Side-chain changes in a nanobody modelled against a bacterial DUF6922 domain-containing protein

The target was a bacterial DUF6922 domain-containing protein with the sequence: MLNNFRTLFWDIDTKKFRPKKFPKYTIERLLEFGDLTSLKWLEKTFSKHKIYNIAKKSRALSKKSKIFAKVRYGH

The starting nanobody, numbered sequentially along its chain, was: QVQLQESGGGLVQPGGSLRLSCAASGFTVSDYLMKWYRQAPGEEREFVAFIAALLGRTVYADSVKGRFTISRDNGKNTLYLQMNSLKPEDTAVYFCVAERFGSPESWGQGTQVTVSS

Predicted structure:
């Protein structure tokens, strides 16, 4: 995991964080702030259906991130 | 391969402004999470700001929020830090940093900013 995510998870101690155990937080953070490589990892880790459902209901995601998720996963 | 060259540092009075630039080569700045860090003498490196790769969302350290603006110009492949309302506490070497998921960070050599009357 995820010493390579330290910047994206600036508000928590990444040594204790287990992203697969916190799918809502992980999906929201990577949709909002990720790069293409982290997005591919996200899609291997969670189903696209789950990613879209979380993004659609999210109160944390920006409008831009919600539009991105709808375009990419909303089929 | 990945190369980062900062510029735009200098001596400025309190309340003044500077704009730092970071010219990138060997990669496209919009593909990377781009960051500014700073280090004052005798202190550890401190996060200043980042701009995210895909959607360009920005995050700032509390100490600079409202005064500094991170941005990028993809046409020039360059990262910027606009620094306004500078304080003596902002005196540091400022580093451009590039991060991609799954890879080590790449660091520039830094540019000195000195805020003094």
């Amino acid at each position: 995991m995820l010493n390579n995510f330290r910047t994206l998870f600036w508000d928590i101690d990444t040594k204790k964080f287990r992203p697969k155990k916190f799918p809502k937080y992980t999906i929201e953070r990577l949709l909002e702030f990720g790069d293409l490589t982290s997005l591919k990892w996200l899609e291997k880790t969670f189903s696209k259906h789950k990613i879209y459902n979380i993004a659609k209901k999210s109160r944390a995601l920006s409008k831009k991130s919600k539009i991105f998720a709808k375009v990419r996963y909303g089929h | 391969q990945v190369q980062l060259q900062e510029s735009g540092g200098g001596l400025v009075q309190p309340g003044g402004s500077l704009r730092l630039s970071c010219a990138a080569s060997g990669f496209t700045v919009s593909d990377y999470l781009m960051k500014w860090y700073r280090q004052a003498p005798g202190e550890e490196r401190e996060f200043v700001a980042f701009i995210a790769a895909l959607l360009g969302r920005t995050v700032y350290a509390d100490s600079v929020k409202g005064r500094f603006t991170i941005s990028r110009d993809n046409g020039k492949n360059t990262l910027y830090l606009q620094m306004n309302s500078l304080k003596p506490e902002d005196t540091a070497v400022y580093f451009c940093v590039a991060e991609r998921f799954g890879s080590p960070e790449s660091w520039g050599q830094g540019t000195q900013v000195t805020v003094s009357s």

All structures and outcomes described here were computed, and remain predictions unverified by experiment.

The starting nanobody served as the first template. When K35R in CDR1 and L55I in CDR2 were applied together, predicted binding weakened, and neither change was kept. Binder Lys35 had both rested against and hydrogen-bonded to target Thr7, whereas arginine retained only the bond. Binder Leu55 had lain against target Lys64, Ser65 and Phe68, with a backbone hydrogen bond to Lys64; isoleucine lost that bond and the Ser65 contact. Branching closer to the backbone may have hindered the fit of the loop, although either change could have been responsible.

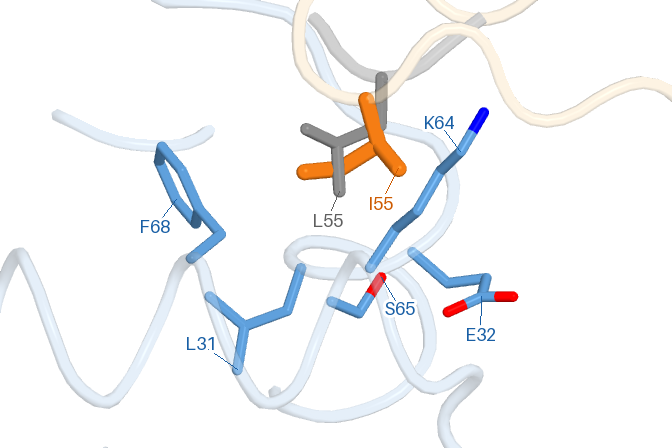
The L55I change near target Lys64, Ser65 and Phe68, with the old side chain in gray, the new one in orange and target residues in blue. Only one of the repeated predictions is pictured each time, with dashes for its possible hydrogen bonds; some don't hold up in repeat predictions, and the text doesn't count them.

The F101H design, altered in CDR3, was predicted to be strongly detrimental and was discarded. Binder Phe101 had sat among target Leu2, Phe5, Thr37, Ser38 and Trp41, its backbone hydrogen-bonded to Asp35. Histidine preserved all of this, so the contacts alone did not explain the result. Its smaller, more polar ring was probably a poorer match for these largely hydrophobic surroundings.

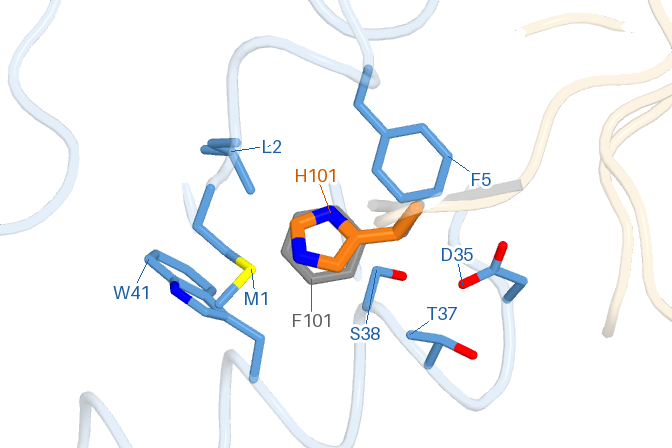
The F101H change among target Leu2, Phe5, Asp35, Thr37, Ser38 and Trp41.

Once R57N was made in CDR2, the binder was expected to grip the target more tightly, and this design became the template. Binder Arg57 had formed a salt bridge with target Glu32 and lain against Glu32 and Phe33. Asparagine stayed against both, but exchanged the salt bridge for hydrogen bonds to the Glu32 backbone and to Ser65. Nearby, binder Leu54 shifted its packing from target Gly34, Asp35 and Leu36 to Phe68. A short amide, able to donate and accept hydrogen bonds, apparently linked the two helical segments of the target better than a long, flexible cation.

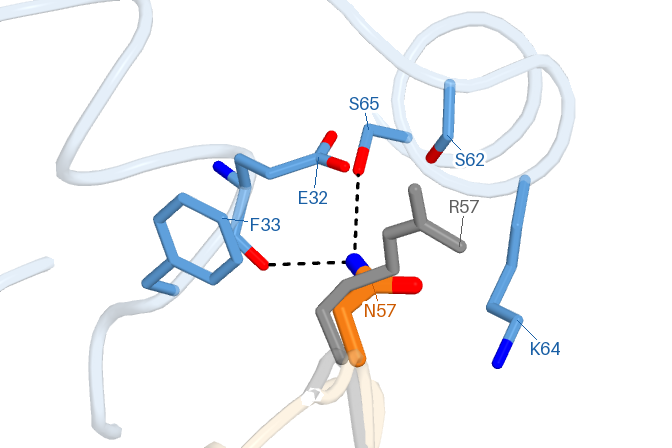
The R57N change beside target Glu32, Phe33 and Ser65.

In the design combining L55N and G56E, both in CDR2, predicted recognition of the target was far poorer than in the template, which was retained. Binder Asn55 kept the backbone bond to target Lys64 and added hydrogen bonds to Ser65 and the backbones of Leu31 and Glu32, but both it and binder Leu54 lost touch with target Phe68. Binder Gly56 had only grazed target Lys64, and glutamate found no lasting partner. The new polar bonds perhaps failed to repay the lost hydrophobic contact, or the loop may have needed the flexibility of glycine.

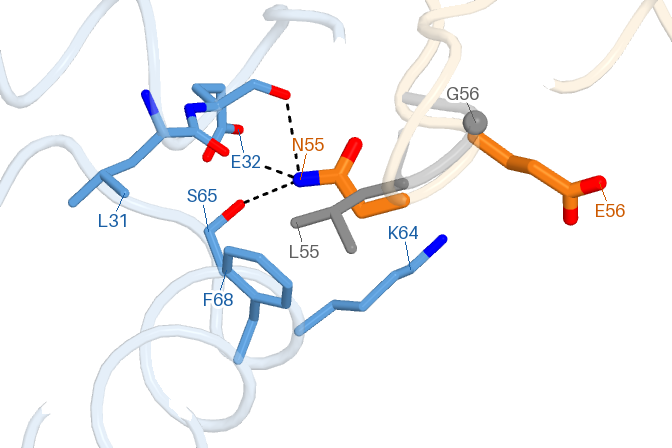
The L55N and G56E changes near target Leu31, Glu32, Lys64, Ser65 and Phe68.

With F50T and L55F made in CDR2, the modelled interaction was severely undermined, and the pair was dropped. Binder Phe50 had covered target Thr7, Trp10 and Phe33, while Leu55 had met target Ser65 and Phe68. The new design could not be placed reliably on the target, so its contacts were unknown. Removing a broad aromatic surface at one position and adding bulk at the other were both plausible causes.

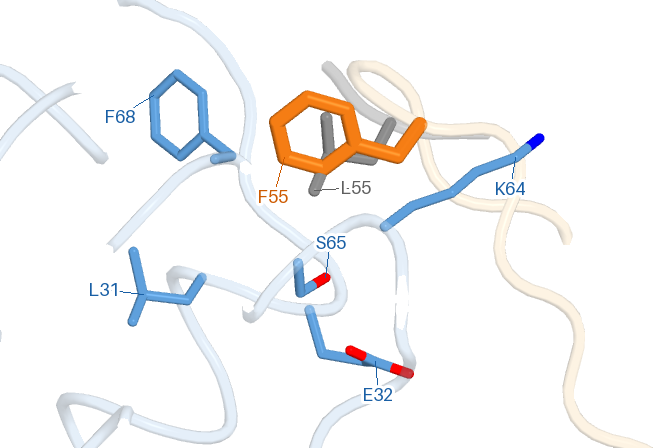
The L55F change with target Lys64, Ser65 and Phe68.

When L55R and N57R were applied, predicted binding weakened greatly, and both were rejected. Binder Arg55 still touched target Phe68 and hydrogen-bonded to Ser65 and the Leu31 backbone, but lacked leucine's backbone bond to Lys64. Binder Arg57 recovered the salt bridge with target Glu32 at the expense of asparagine's hydrogen bonds, reversing the earlier gain. The backbone bond between binder Leu54 and target Gly34 also disappeared. Added positive charge near target Lys64 may have compounded these losses.

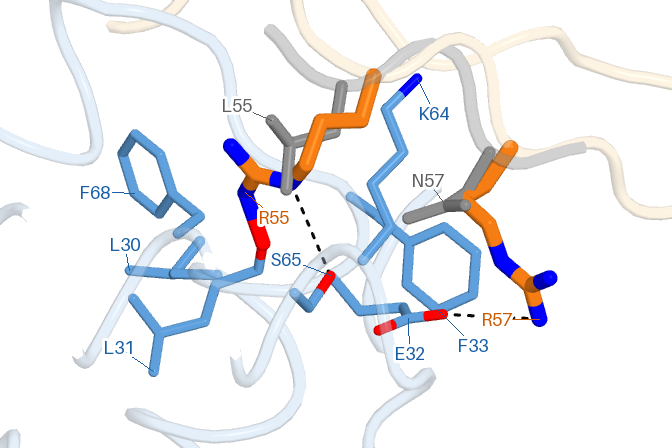
The L55R and N57R changes near target Leu31, Glu32, Phe33, Lys64, Ser65 and Phe68.

The pairing of K35R with N57T was also computed to be highly detrimental and was set aside. This time binder Arg35 reproduced the contacts of lysine with target Thr7. Binder Thr57 remained against target Glu32 and Phe33, kept the bond to the Glu32 backbone and gained another to that residue, but no longer reached Ser65. This suggested that the link to target Ser65 mattered, though a cost from the larger residue at binder position 35 could not be excluded.

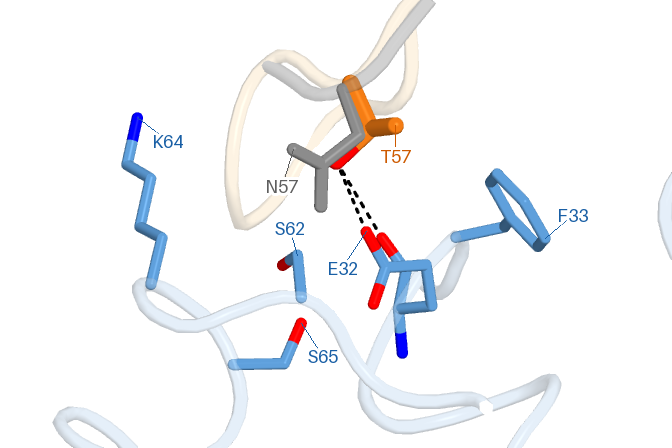
The N57T change beside target Glu32, Phe33 and Ser65.

Once L55P was made, the binder was expected to hold the target much more loosely, and leucine was retained. Proline lay against target Lys64, Ser65 and Phe68, and binder Leu54 gained contact with target Leu36 and Leu39, but the backbone bond from position 55 to Lys64 was gone. Proline has no amide hydrogen and restricts backbone geometry, either of which could have disturbed this part of CDR2.

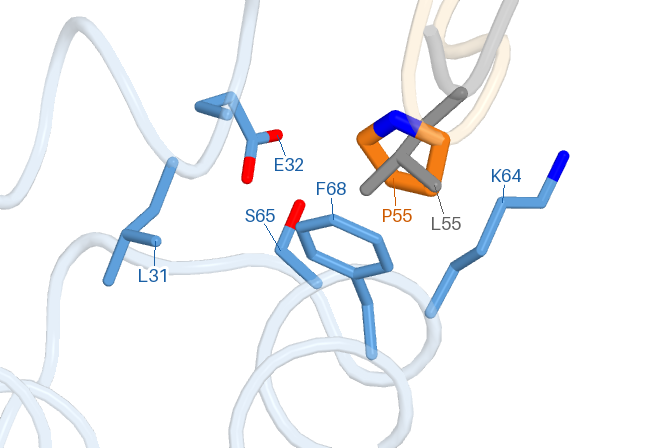
The L55P change near target Lys64, Ser65 and Phe68.

In the design carrying L33Y in CDR1 and G102I in CDR3, predicted recognition was poorer than in the template, and neither change was adopted. Binder Leu33 had touched target Thr7 and Leu8; tyrosine extended this to Gly34 and Asp35 and hydrogen-bonded to the latter. Binder Gly102 had merely brushed target Asn4, whereas isoleucine made a backbone bond to it and met Thr37. However, binder Phe50 lost target Trp10, and Leu54 lost its backbone bond to target Gly34. The added bulk seemed to have bought new contacts by displacing established ones.

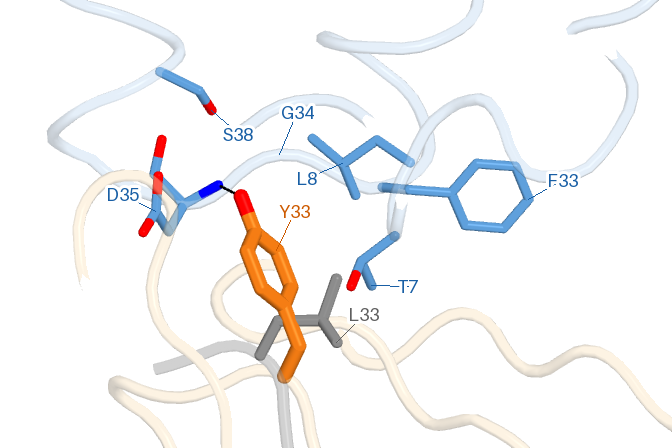
The L33Y change near target Thr7, Leu8, Gly34 and Asp35.

After F101E was introduced, the modelled interaction was weakened, and the template was unchanged. Glutamate still touched target Leu2, Phe5 and Thr37 and hydrogen-bonded to the Asn3 backbone, but gave up Ser38, Trp41 and the backbone bond to Asp35. As with histidine, a polar side chain appeared to suit this site less than phenylalanine. The contacts did not reveal why glutamate was the less damaging of the two.

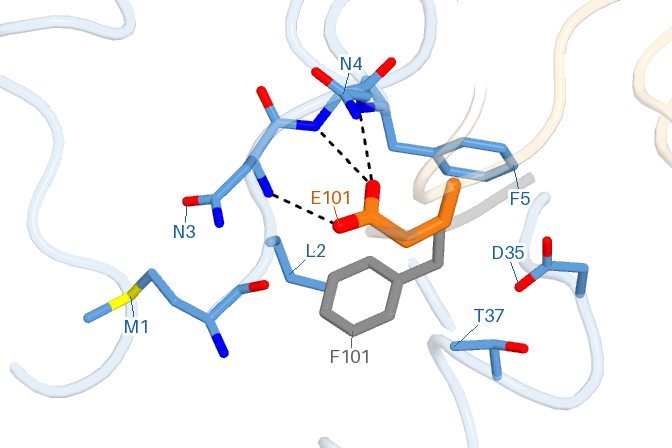
The F101E change among target Leu2, Asn3, Phe5, Asp35 and Thr37.

When F50D in CDR2 and R100K in CDR3 were applied, predicted binding fell sharply, and the design was abandoned. Binder Asp50 maintained none of phenylalanine's contacts with target Thr7, Trp10 and Phe33. Binder Arg100 had only skimmed target Asn4, Asp35 and Thr37, and lysine likewise skimmed the last two. Placing a small, charged residue opposite an aromatic patch was the likelier cause, although it was not tested alone.

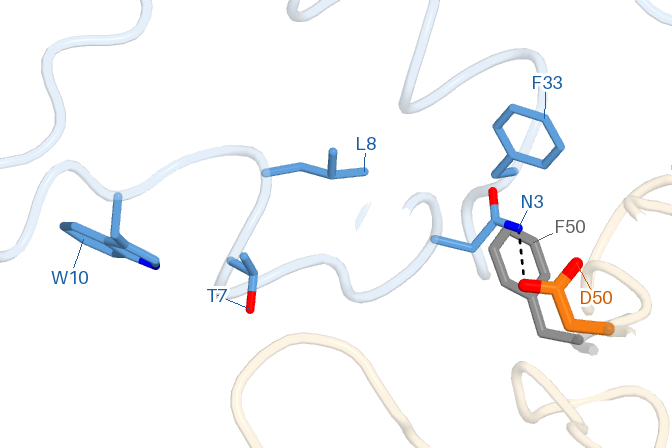
The F50D change opposite target Thr7, Trp10 and Phe33.

The combination of N57Y with E99N in CDR3 was predicted to be detrimental and was not carried forward. Binder Tyr57 stayed against target Glu32 and Phe33, reached Lys64 and hydrogen-bonded to Ser62, but lost asparagine's bonds to the Glu32 backbone and Ser65. Binder Asn99 traded glutamate's hydrogen bond to target Thr7 for one to the Asn4 backbone and a contact with Phe5. At either position, the new partners may have been worth less than the old.

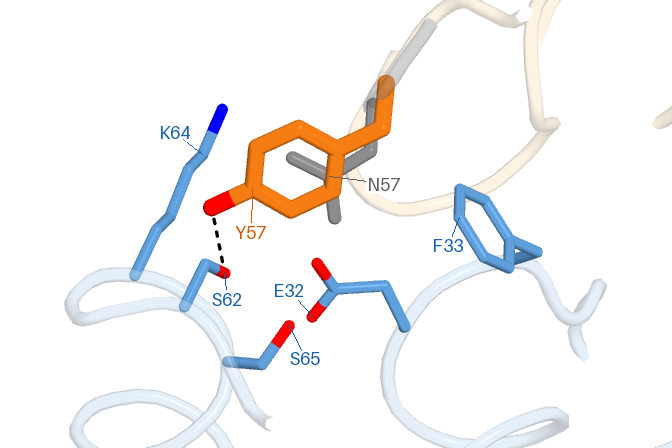
The N57Y change beside target Glu32, Phe33, Ser62, Lys64 and Ser65.

Once A52K was made in CDR2, the expected grip on the target was far looser than that of the template, so alanine was kept. Binder Ala52 had rested directly on target Phe33, and with lysine no dependable arrangement of the complex emerged. A space suited to a methyl group probably could not accommodate a long, charged side chain.

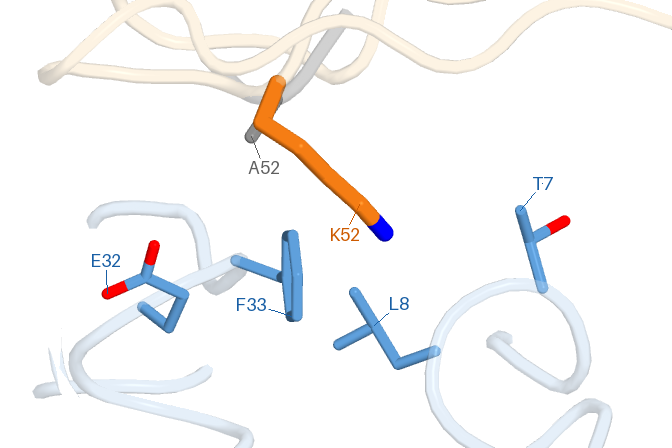
The A52K change near target Glu32 and Phe33.

In the T58I design, altered in CDR2, predicted recognition was about equal to that of the template, which stayed in place. Binder Thr58 had made only glancing contact with target Phe33, and isoleucine had no persistent contact, while binder Leu54 regained target Asp35. Position 58 seemed to contribute little to the interface.

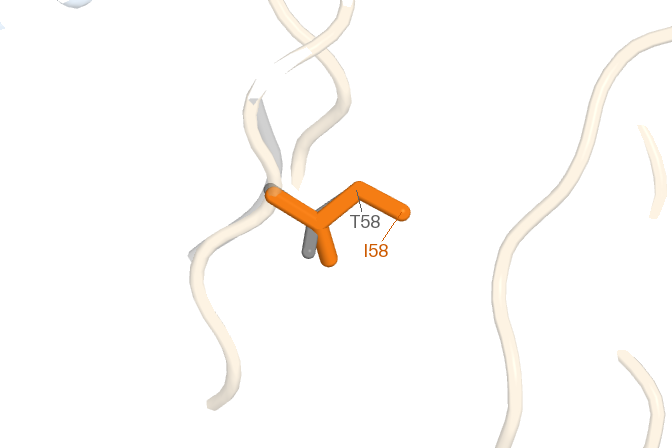
The T58I change, with no target residue close enough to be drawn.

With N57D and G102Q in place, the modelled interaction was badly undermined, and both were discarded. No trustworthy placement of the binder was obtained. Unlike binder Asn57, an aspartate side chain could not ordinarily donate a hydrogen bond, and it would bring negative charge close to target Glu32. Replacing binder Gly102, at the margin near target Asn4, might also have strained CDR3.

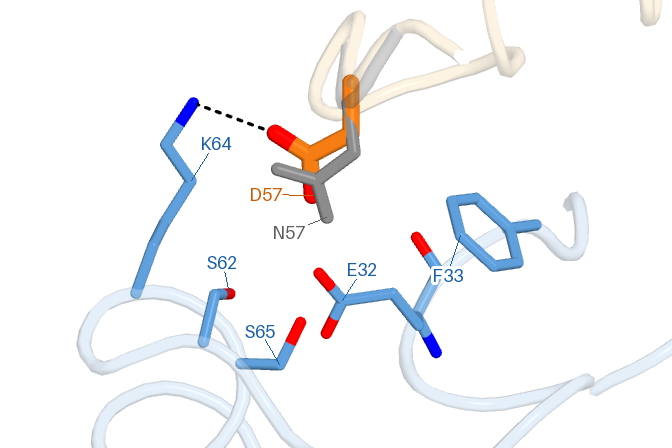
The N57D change with target Glu32, Phe33 and Ser65.

When L55I was applied alone, predicted binding weakened, and the change was rejected. Isoleucine touched target Lys64, Ser65 and Phe68 but again lacked the backbone bond to Lys64. Binder Leu54 moved from target Phe68 toward Asp35 and Leu36 and lost its backbone bond to Gly34. Since leucine and isoleucine are isomers, shape appeared to matter here as well as hydrophobicity.

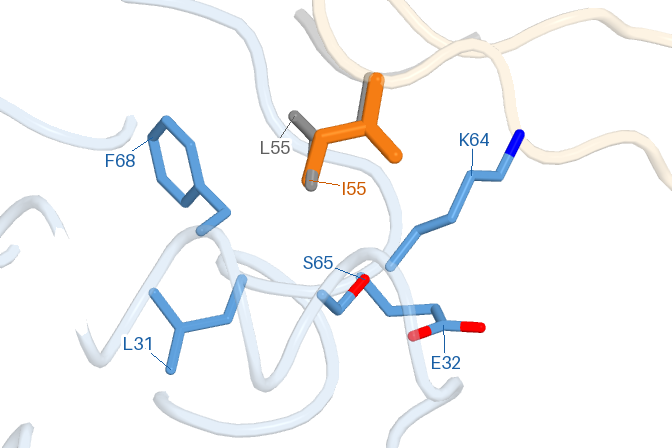
The L55I change near target Lys64, Ser65 and Phe68.

The design combining L33T in CDR1 with S103Q in CDR3 was predicted to be beneficial and became the template. Binder Thr33 kept leucine's contact with target Thr7 but released Leu8, and Gln103 lost serine's backbone bond to target Asn4 without finding a steady replacement. The gains lay elsewhere: binder Glu99 and Glu105 both met target Arg6, and Glu99 hydrogen-bonded to the Thr7 backbone. CDR3 may have settled more favorably against this helix, bringing acidic residues toward the arginine, but neither change could be credited individually.

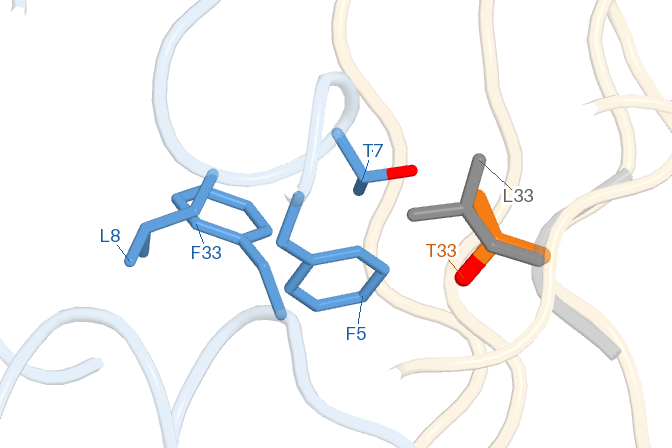
The L33T change near target Thr7 and Leu8.

This last template, carrying L33T, R57N and S103Q, was the best design overall. It was predicted to bind better than the starting nanobody, with moderate confidence in the modelled interface.

Its sequence was: QVQLQESGGGLVQPGGSLRLSCAASGFTVSDYTMKWYRQAPGEEREFVAFIAALLGNTVYADSVKGRFTISRDNGKNTLYLQMNSLKPEDTAVYFCVAERFGQPESWGQGTQVTVSS

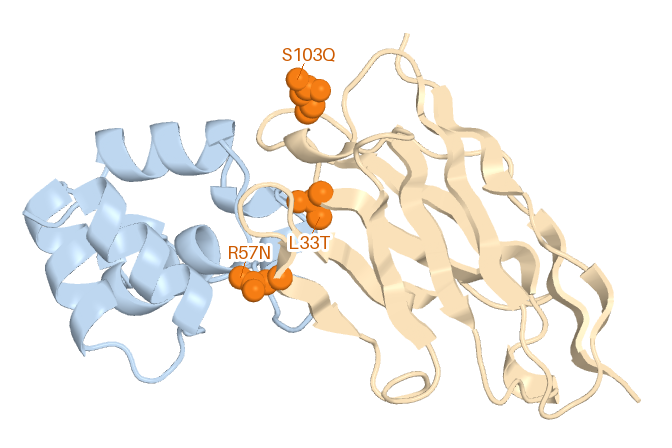
The whole final complex, with the target in pale blue, the binder in pale orange and side chains that differ from the start as orange spheres.

Taken together, the predictions favored a binder that covered the target's hydrophobic patches with closely fitting nonpolar side chains. These were phenylalanine at 101 against target Leu2, Phe5 and Trp41, phenylalanine at 50 against target Trp10 and Phe33, a small alanine at 52 on target Phe33, and leucine at 55 against target Phe68. Backbone bonds from binder residues 54, 55 and 101 to target Gly34, Lys64 and Asp35 accompanied this packing. Among polar contacts, the predictions favored a neutral asparagine at 57 joining target Glu32 and Ser65, and the best design held Lys35 and Glu99 at target Thr7, with Glu99 and Glu105 near target Arg6. Threonine at 33 and glutamine at 103 were supported only as a pair, while position 58 tolerated isoleucine. The predictions argued against polar replacements at 101 and, less directly, at 50, against a long, charged residue at 52, against isoleucine or proline at 55, and against gaining new contacts at the expense of the backbone bonds of CDR2.